Client: What is the target, and where does the binder sit?

Consultant: It is a bacterial PPC domain-containing protein, possibly just one domain of it. The site spans a helix, several strands and nearby loops, mixing aromatic and charged side chains.

Client: Here is the target sequence: MMNYKRIDDKIYISVDKGEFINQKLLEVSEIESLTSGWISGLGAISDVEIAYYDIDEKIYVKKIYDEDYELLSLTGNVTLLDQKPFIHTHISFSDTRFNAYGGHLFDAKVIAACELLILASPYKLNRKLNCNIGLSLWDL

The starting binder is this nanobody: QVQLQESGGGLVQAGGSLRLSCAASGSIKDIYYMGWYRQAPGKQREFVAISSDRYTIYAGSVKGRFTISRDNAKNTVYLQMNSLEPEDTAVYYCNVETPRGSYWGQGTQVTVSA

Co-folded model of the target and the binder:
Amino acid sequence: MMNYKRIDDKIYISVDKGEFINQKLLEVSEIESLTSGWISGLGAISDVEIAYYDIDEKIYVKKIYDEDYELLSLTGNVTLLDQKPFIHTHISFSDTRFNAYGGHLFDAKVIAACELLILASPYKLNRKLNCNIGLSLWDL
Amino acid sequence: QVQLQESGGGLVQAGGSLRLSCAASGSIKDIYYMGWYRQAPGKQREFVAISSDRYTIYAGSVKGRFTISRDNAKNTVYLQMNSLEPEDTAVYYCNVETPRGSYWGQGTQVTVSA
């Protein structure tokens, strides 16, 4: 069950324990028919899958962190790809010894709370594949 | 270049079942998820179900009746549709979402008669 409230262009989301962050961002974006927006958040997570984009090989080098962590920051955006919401997020997070990690977020499970804000815009911001980079980038 | 081919659509009576399949060809790397969307006549395309390595999610209207599954060895995603209702009538589209792009099949028609 999803817990969020929209006030004008601000969408406040509380992600429940056991749910996944990008999955919830995608669900809210589809329900609200978002076409662009900026995303920020913090919380507590586990089962973290992040990646680093290898520019030469044009692939993500992925890593799983399967302990409990503090989600220090989430920054990202929602845009359109083929007329569908597309979630792009990066995170930083820390372990019990306060070592910090981070990367491109594929997804992470919430273990206590995760609080997100989407600043929505009516701008239809589309993404288009850039063959040189190998990613769908903003088509401004 | 990713190509998606749906199959398994057809005509079925209310209460019946269908199983859709979608085979992906080409190199598919860094998949966020694979899933199914549908579009009924005169309506916008809507979310049905998605599956990643870590989770599945379903639209509220199909939860408990539809089951998504994947066969990673065959790069194939399935949608088992049970207890079909006339409201499920639509063209069902297979989708693969990646950092490179969103890929769609051509769609398969599902028609549920009373």

Consultant: Numbering runs sequentially along each chain, with no antibody scheme. Every structure and effect here is computed by a model, not measured. Each trial is compared with the template, the best design so far.

Client: What does Ser102Lys in the binder's CDR3 do?

Consultant: The predicted effect is strongly negative. Ser102 rests against the target's Leu81, whereas the lysine variant has no reliable pose. A long, positive side chain may fit poorly there.

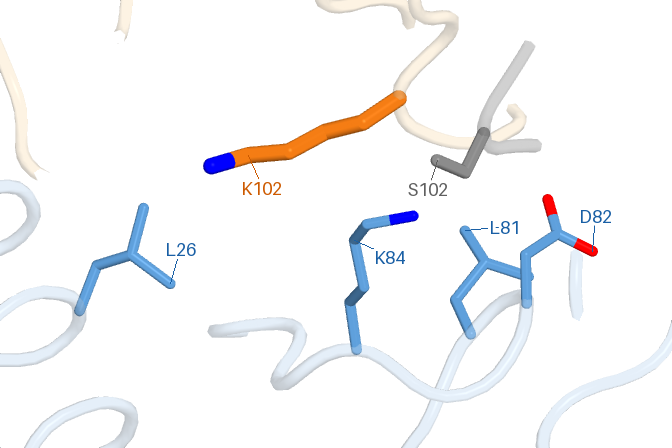
Ser102Lys near target Leu81, Asp82 and Lys84, with the old side chain gray, the new one orange and target residues blue. The close-ups each come from a single predicted structure, whose polar contacts are dashed; only those that persist from model to model count as bonds in the text.

Client: And Tyr55Asp in CDR2?

Consultant: It ranks higher and becomes the template. Aspartate lies against the target's Phe20 and Gln23 just as tyrosine does, so the ring seems dispensable. The binder's Tyr33 loses its hydrogen bond to target Lys84 but meets Gln23, while framework Tyr37 and Phe47 settle against the target's Glu30. The smaller residue may let the binder sit better along the helix.

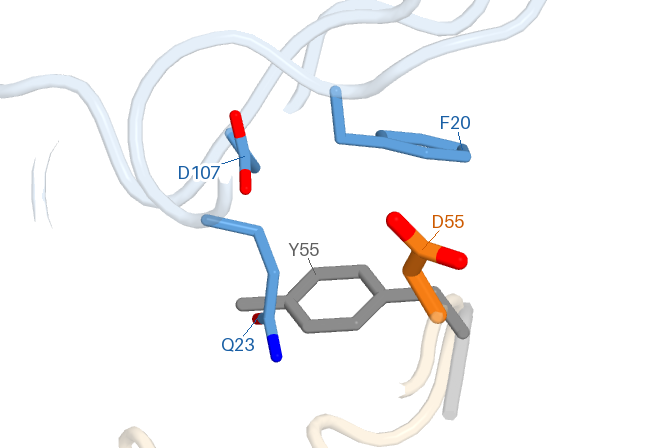
Tyr55Asp with target Phe20, Gln23 and Asp107.

Client: What about Thr56Pro and Ile57Arg in CDR2, with Arg100Gln in CDR3?

Consultant: The calculation strongly disfavors the combination. In the template, Thr56 grazes the target's Gln23, Ile57 lies on Gln23 and Glu27, and Arg100 meets Gly134 and Ser136. The variant cannot be placed confidently. Proline might distort CDR2, but this trial cannot separate the mutations.

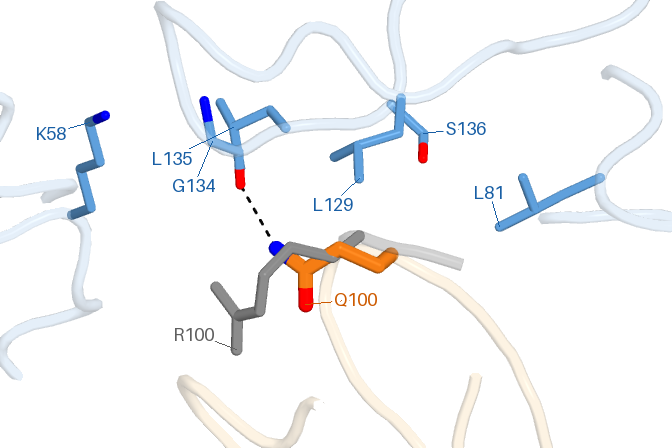
Arg100Gln with target Leu129, Gly134, Leu135 and Ser136.

Client: How does Asp55Leu fare?

Consultant: It ranks far worse. Aspartate touches the target's Phe20 and Gln23, but leucine leaves no dependable pose. Although it might seem a natural partner for phenylalanine, both aspartate and tyrosine carry a polar group, which this spot may need.

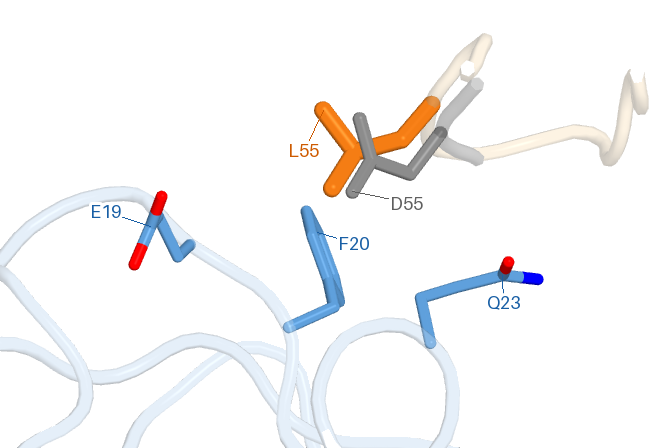
Asp55Leu with target Glu19, Phe20 and Gln23.

Client: And Asn95His, at the base of CDR3?

Consultant: This ranks far lower. Asn95 lies against the target's Lys84, while histidine has no consistent contact and the binder adopts another pose. The bulkier ring possibly disturbs the loop's footing.

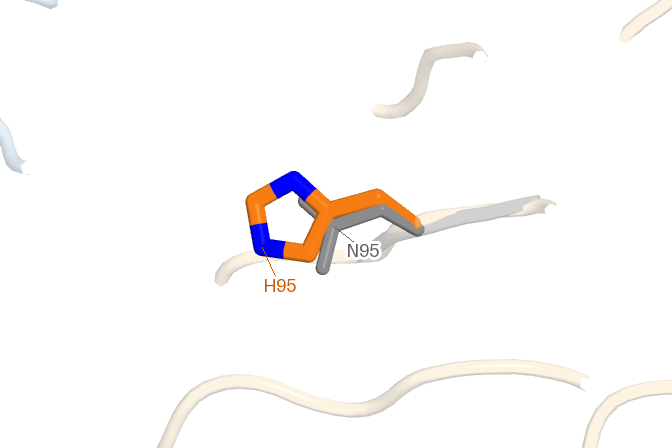
Asn95His, with the two binders superimposed and no target residue near enough to draw.

Client: What does Ile57Arg do alone?

Consultant: The predicted effect is negative. The binder docks differently, trading isoleucine's contacts with the helix at Gln23 and Glu27 for arginine's with target Lys128 and the backbone of Leu129. That puts two positive charges close together, which may count against this pose.

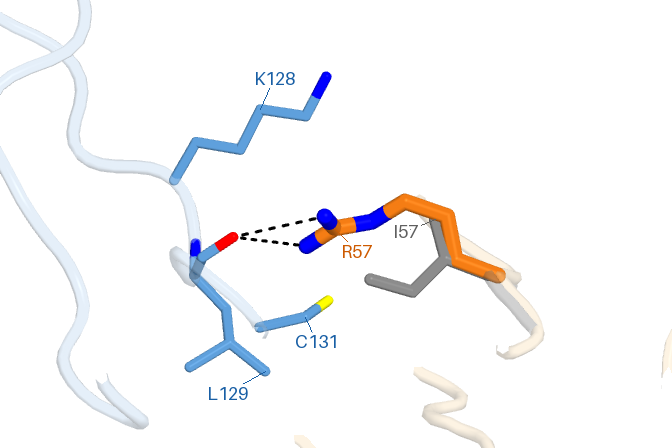
Ile57Arg, with the two binders superimposed, near target Lys128, Leu129 and Cys131.

Client: What about Tyr33Gly in CDR1?

Consultant: The calculation disfavors it heavily. Tyr33 covers the target's Gln23 and Leu26, and with glycine the placement becomes uncertain. Removing the ring probably leaves a gap against the helix and makes the loop more flexible.

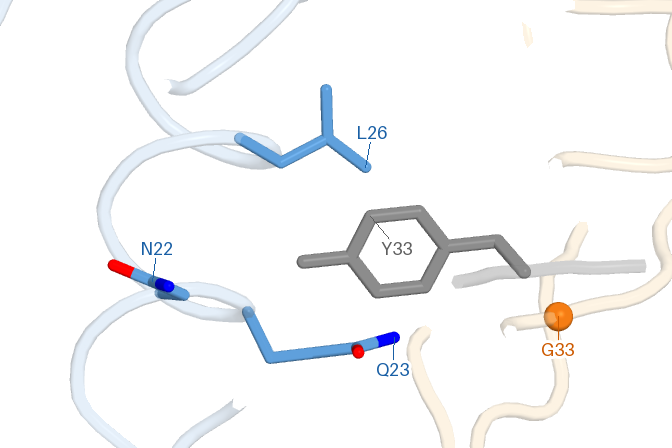
Tyr33Gly, overlaid on the template's pose, with target Asn22, Gln23 and Leu26.

Client: And Ser102Lys, now with Asp55 in place?

Consultant: Again it ranks much worse. The pose changes, and serine's contact with target Leu81 gives way to lysine just brushing Phe106 and Gly134. Both backgrounds suggest that lysine does not fit the serine's niche.

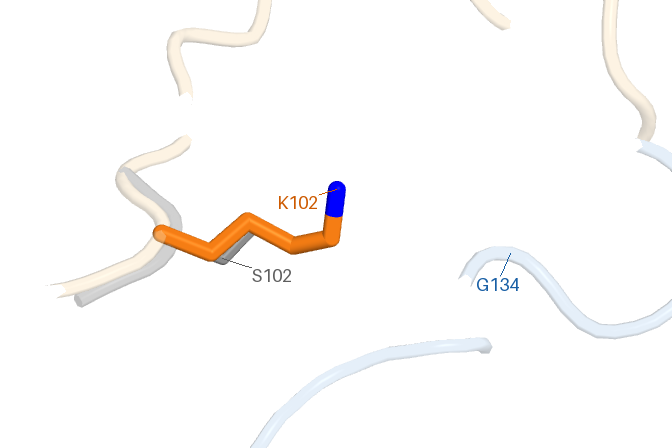
Ser102Lys, with the two binders superimposed, near target Gly134.

Client: How does Asp30Asn in CDR1 rank?

Consultant: Better, so the template now carries Asn30 and Asp55. Both side chains lie against the target's Tyr60 and hydrogen-bond to its backbone, and asparagine also reaches Phe106. A neutral amide of similar size plausibly costs less to bury beside aromatic rings than a carboxylate does.

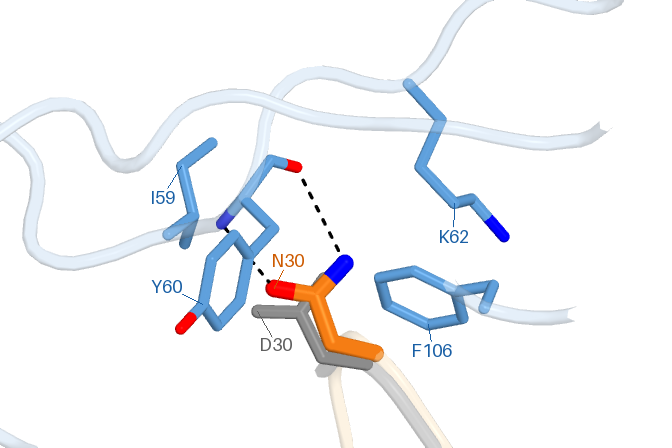
Asp30Asn with target Ile59, Tyr60, Lys62 and Phe106.

Client: And Asp55Glu?

Consultant: It ranks lower. Glutamate keeps the contacts with target Phe20 and Gln23 and adds a hydrogen bond to Phe20's backbone. Elsewhere, the binder's Tyr33 regains its bond to Lys84 and Ser102 meets Asp82. However, Tyr33 leaves Gln23, the binder's Ile50 loses a backbone bond to Gln23, and Arg54 loses its bond to the backbone of target Asp107. The extra methylene may nudge CDR2 out of position.

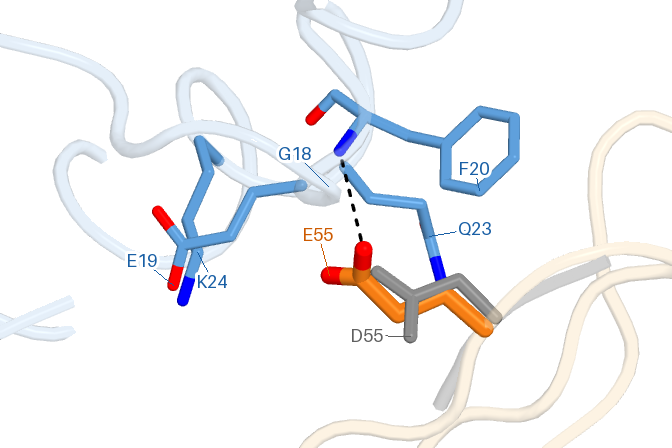
Asp55Glu with target Glu19, Phe20 and Gln23.

Client: What happens with Ile57Arg, Glu97Ile and Arg100Gln together?

Consultant: The predicted effect is positive, and all three enter the template. Arg57 keeps isoleucine's contacts with target Gln23 and Glu27, adding a hydrogen bond to Gln23 and a salt bridge with Glu30. In CDR3, Ile97 gives up glutamate's salt bridge with Lys84 but stays on Phe86, a suitable partner for a nonpolar side chain. Gln100 retains the contact with Leu129 and the backbone bond to Ser136, and hydrogen-bonds to Gly134's backbone.

Elsewhere, the binder's Lys29 bonds to the backbone of target Glu57, Asp53 pairs with Lys62, and Ser102 bonds to Asp82. Tyr33 leaves Gln23, Tyr37 loses its bond to Glu30, and Phe47 moves off Glu30. No single mutation can take the credit. Since Ile57Arg alone ranks lower on an earlier template, its value seems to depend on context.

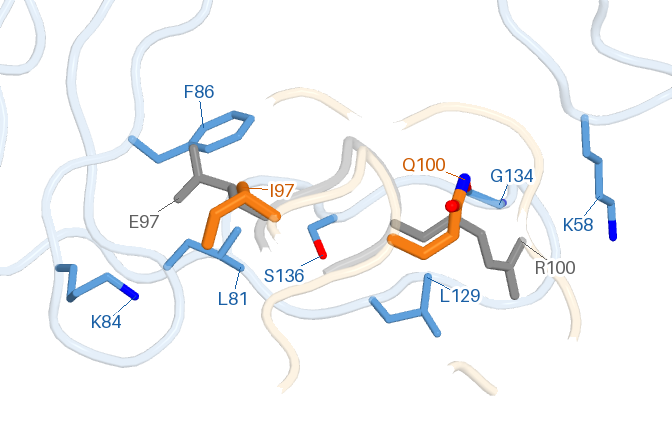
Arg100Gln and Glu97Ile with target Lys84, Phe86, Leu129, Gly134 and Ser136.

Client: What about Pro99Arg in CDR3?

Consultant: It is strongly disfavored by the calculation. Pro99 sits against the target's Tyr60 and makes a backbone-to-backbone hydrogen bond with Ser136, while arginine yields no trustworthy pose. Proline's compact, rigid ring probably holds the loop in shape for both contacts.

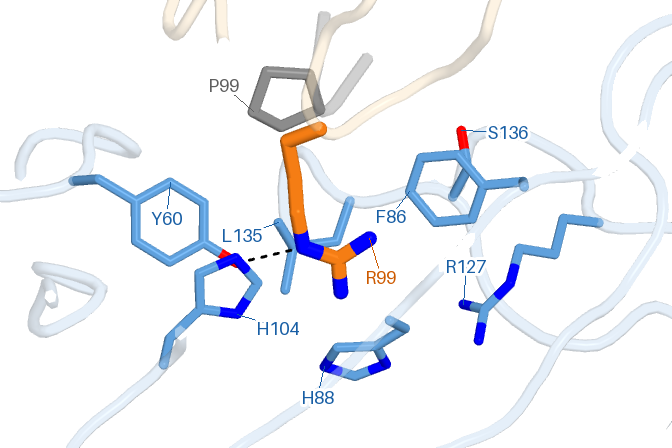
Pro99Arg with target Tyr60, Phe86, His104 and Ser136.

Client: And Thr56Asp?

Consultant: The predicted effect is large and negative. Thr56 only skims the target's Gln23, yet with aspartate the model finds no convincing pose. So light a contact does not explain the result, and threonine may instead support CDR2's shape.

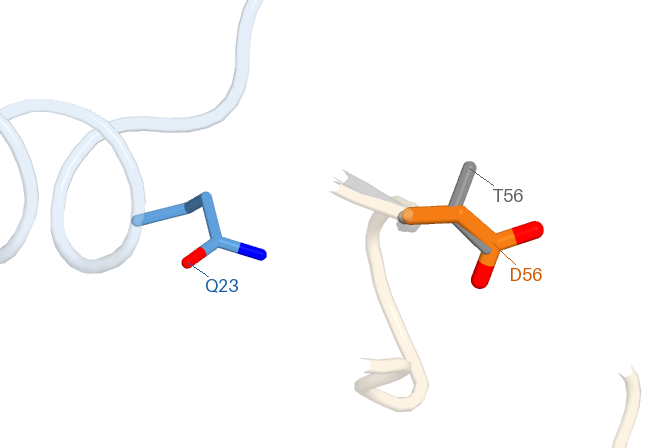
Thr56Asp, overlaid on the template's pose, with target Gln23.

Client: How does Lys29Tyr in CDR1 do?

Consultant: It ranks much lower. Lysine lies along the target's Ile59 and bonds to the backbone of Glu57, but tyrosine keeps no stable contact. A stiff ring apparently cannot replace that flexible chain and its charged tip.

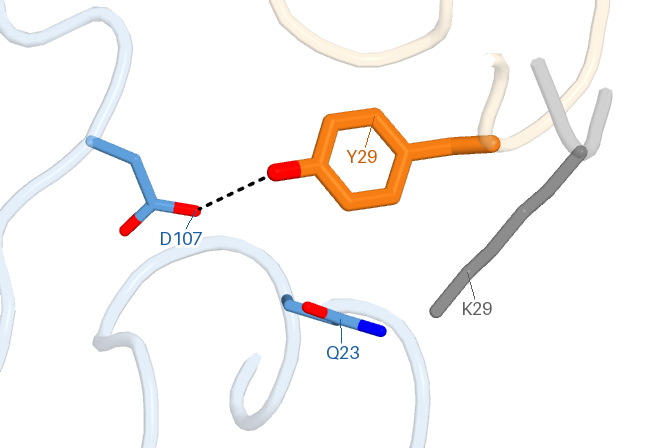
Lys29Tyr, with the two binders superimposed, near target Gln23 and Asp107.

Client: And Asn30Glu, Asp55Tyr and Ile97Tyr together?

Consultant: The set ranks far worse, although each new residue adds contacts. Glu30 keeps asparagine's hold on target Tyr60 and reaches Ile59 and Phe106. Tyr55 stays on Phe20, touches Gln23 and bonds to Asp107. Tyr97 stays on Phe86, meets Leu26 and bonds to the backbone of Ile87.

Meanwhile, the binder's Asp53 loses its salt bridge with Lys62, Arg57 switches from target Glu30 to Glu27, and Lys29 shifts its bond from Glu57's backbone to Lys58's. The contacts do not clearly explain the drop. It fits the earlier preferences for Asn30 and Asp55, but none of the three mutations is isolated.

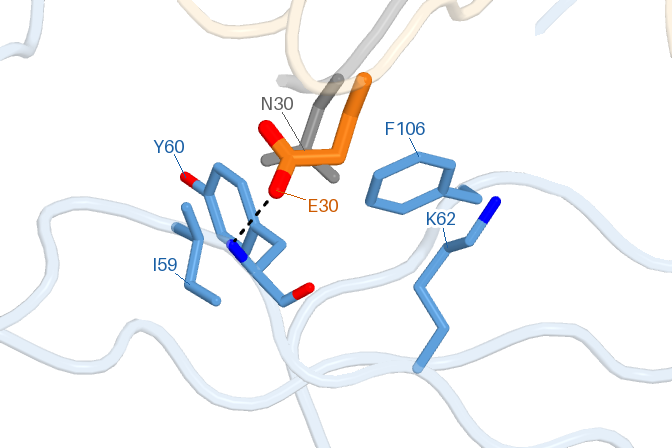
Asn30Glu with target Ile59, Tyr60, Lys62 and Phe106.

Client: Which design is best overall?

Consultant: The one carrying Asp30Asn, Tyr55Asp, Ile57Arg, Glu97Ile and Arg100Gln. It ranks far higher than the start, and its interface is predicted with confidence.

Its sequence is: QVQLQESGGGLVQAGGSLRLSCAASGSIKNIYYMGWYRQAPGKQREFVAISSDRDTRYAGSVKGRFTISRDNAKNTVYLQMNSLEPEDTAVYYCNVITPQGSYWGQGTQVTVSA

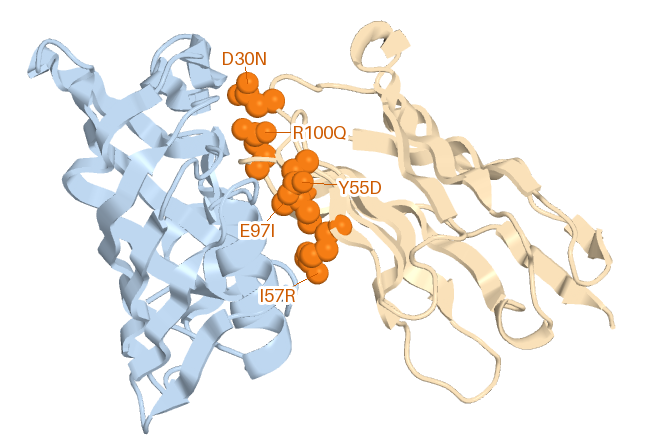
The whole final complex, with the target pale blue, the binder pale orange and side chains that differ from the start as orange spheres.

Client: So what does this target want from a binder?

Consultant: In CDR1, the predictions favor a flexible Lys29 along target Ile59, a neutral Asn30 at Tyr60, and the ring of Tyr33 on Leu26. In CDR2, they favor a short, polar Asp55 beside Phe20, with Thr56 retained. In CDR3, they favor Asn95, a rigid Pro99 against Tyr60, and a small Ser102 near Asp82 and Lys84. Arg57 on the acidic helix, Ile97 on Phe86 and Gln100 at Gly134 and Ser136 are favored as a group.

The modelled interface also rests on binder residues never varied: Tyr32 against Phe86, His104 and Phe106, Arg54 paired with Asp47 and Glu49, and framework Tyr37 and Trp104 on Lys84.

The predictions argue against leucine or glutamate at 55, lysine at 102, histidine at 95, and the replacements tried at 29, 33, 56 and 99. They also discourage choosing larger side chains merely to add contacts, since preserving the fit of the loops appears to matter more.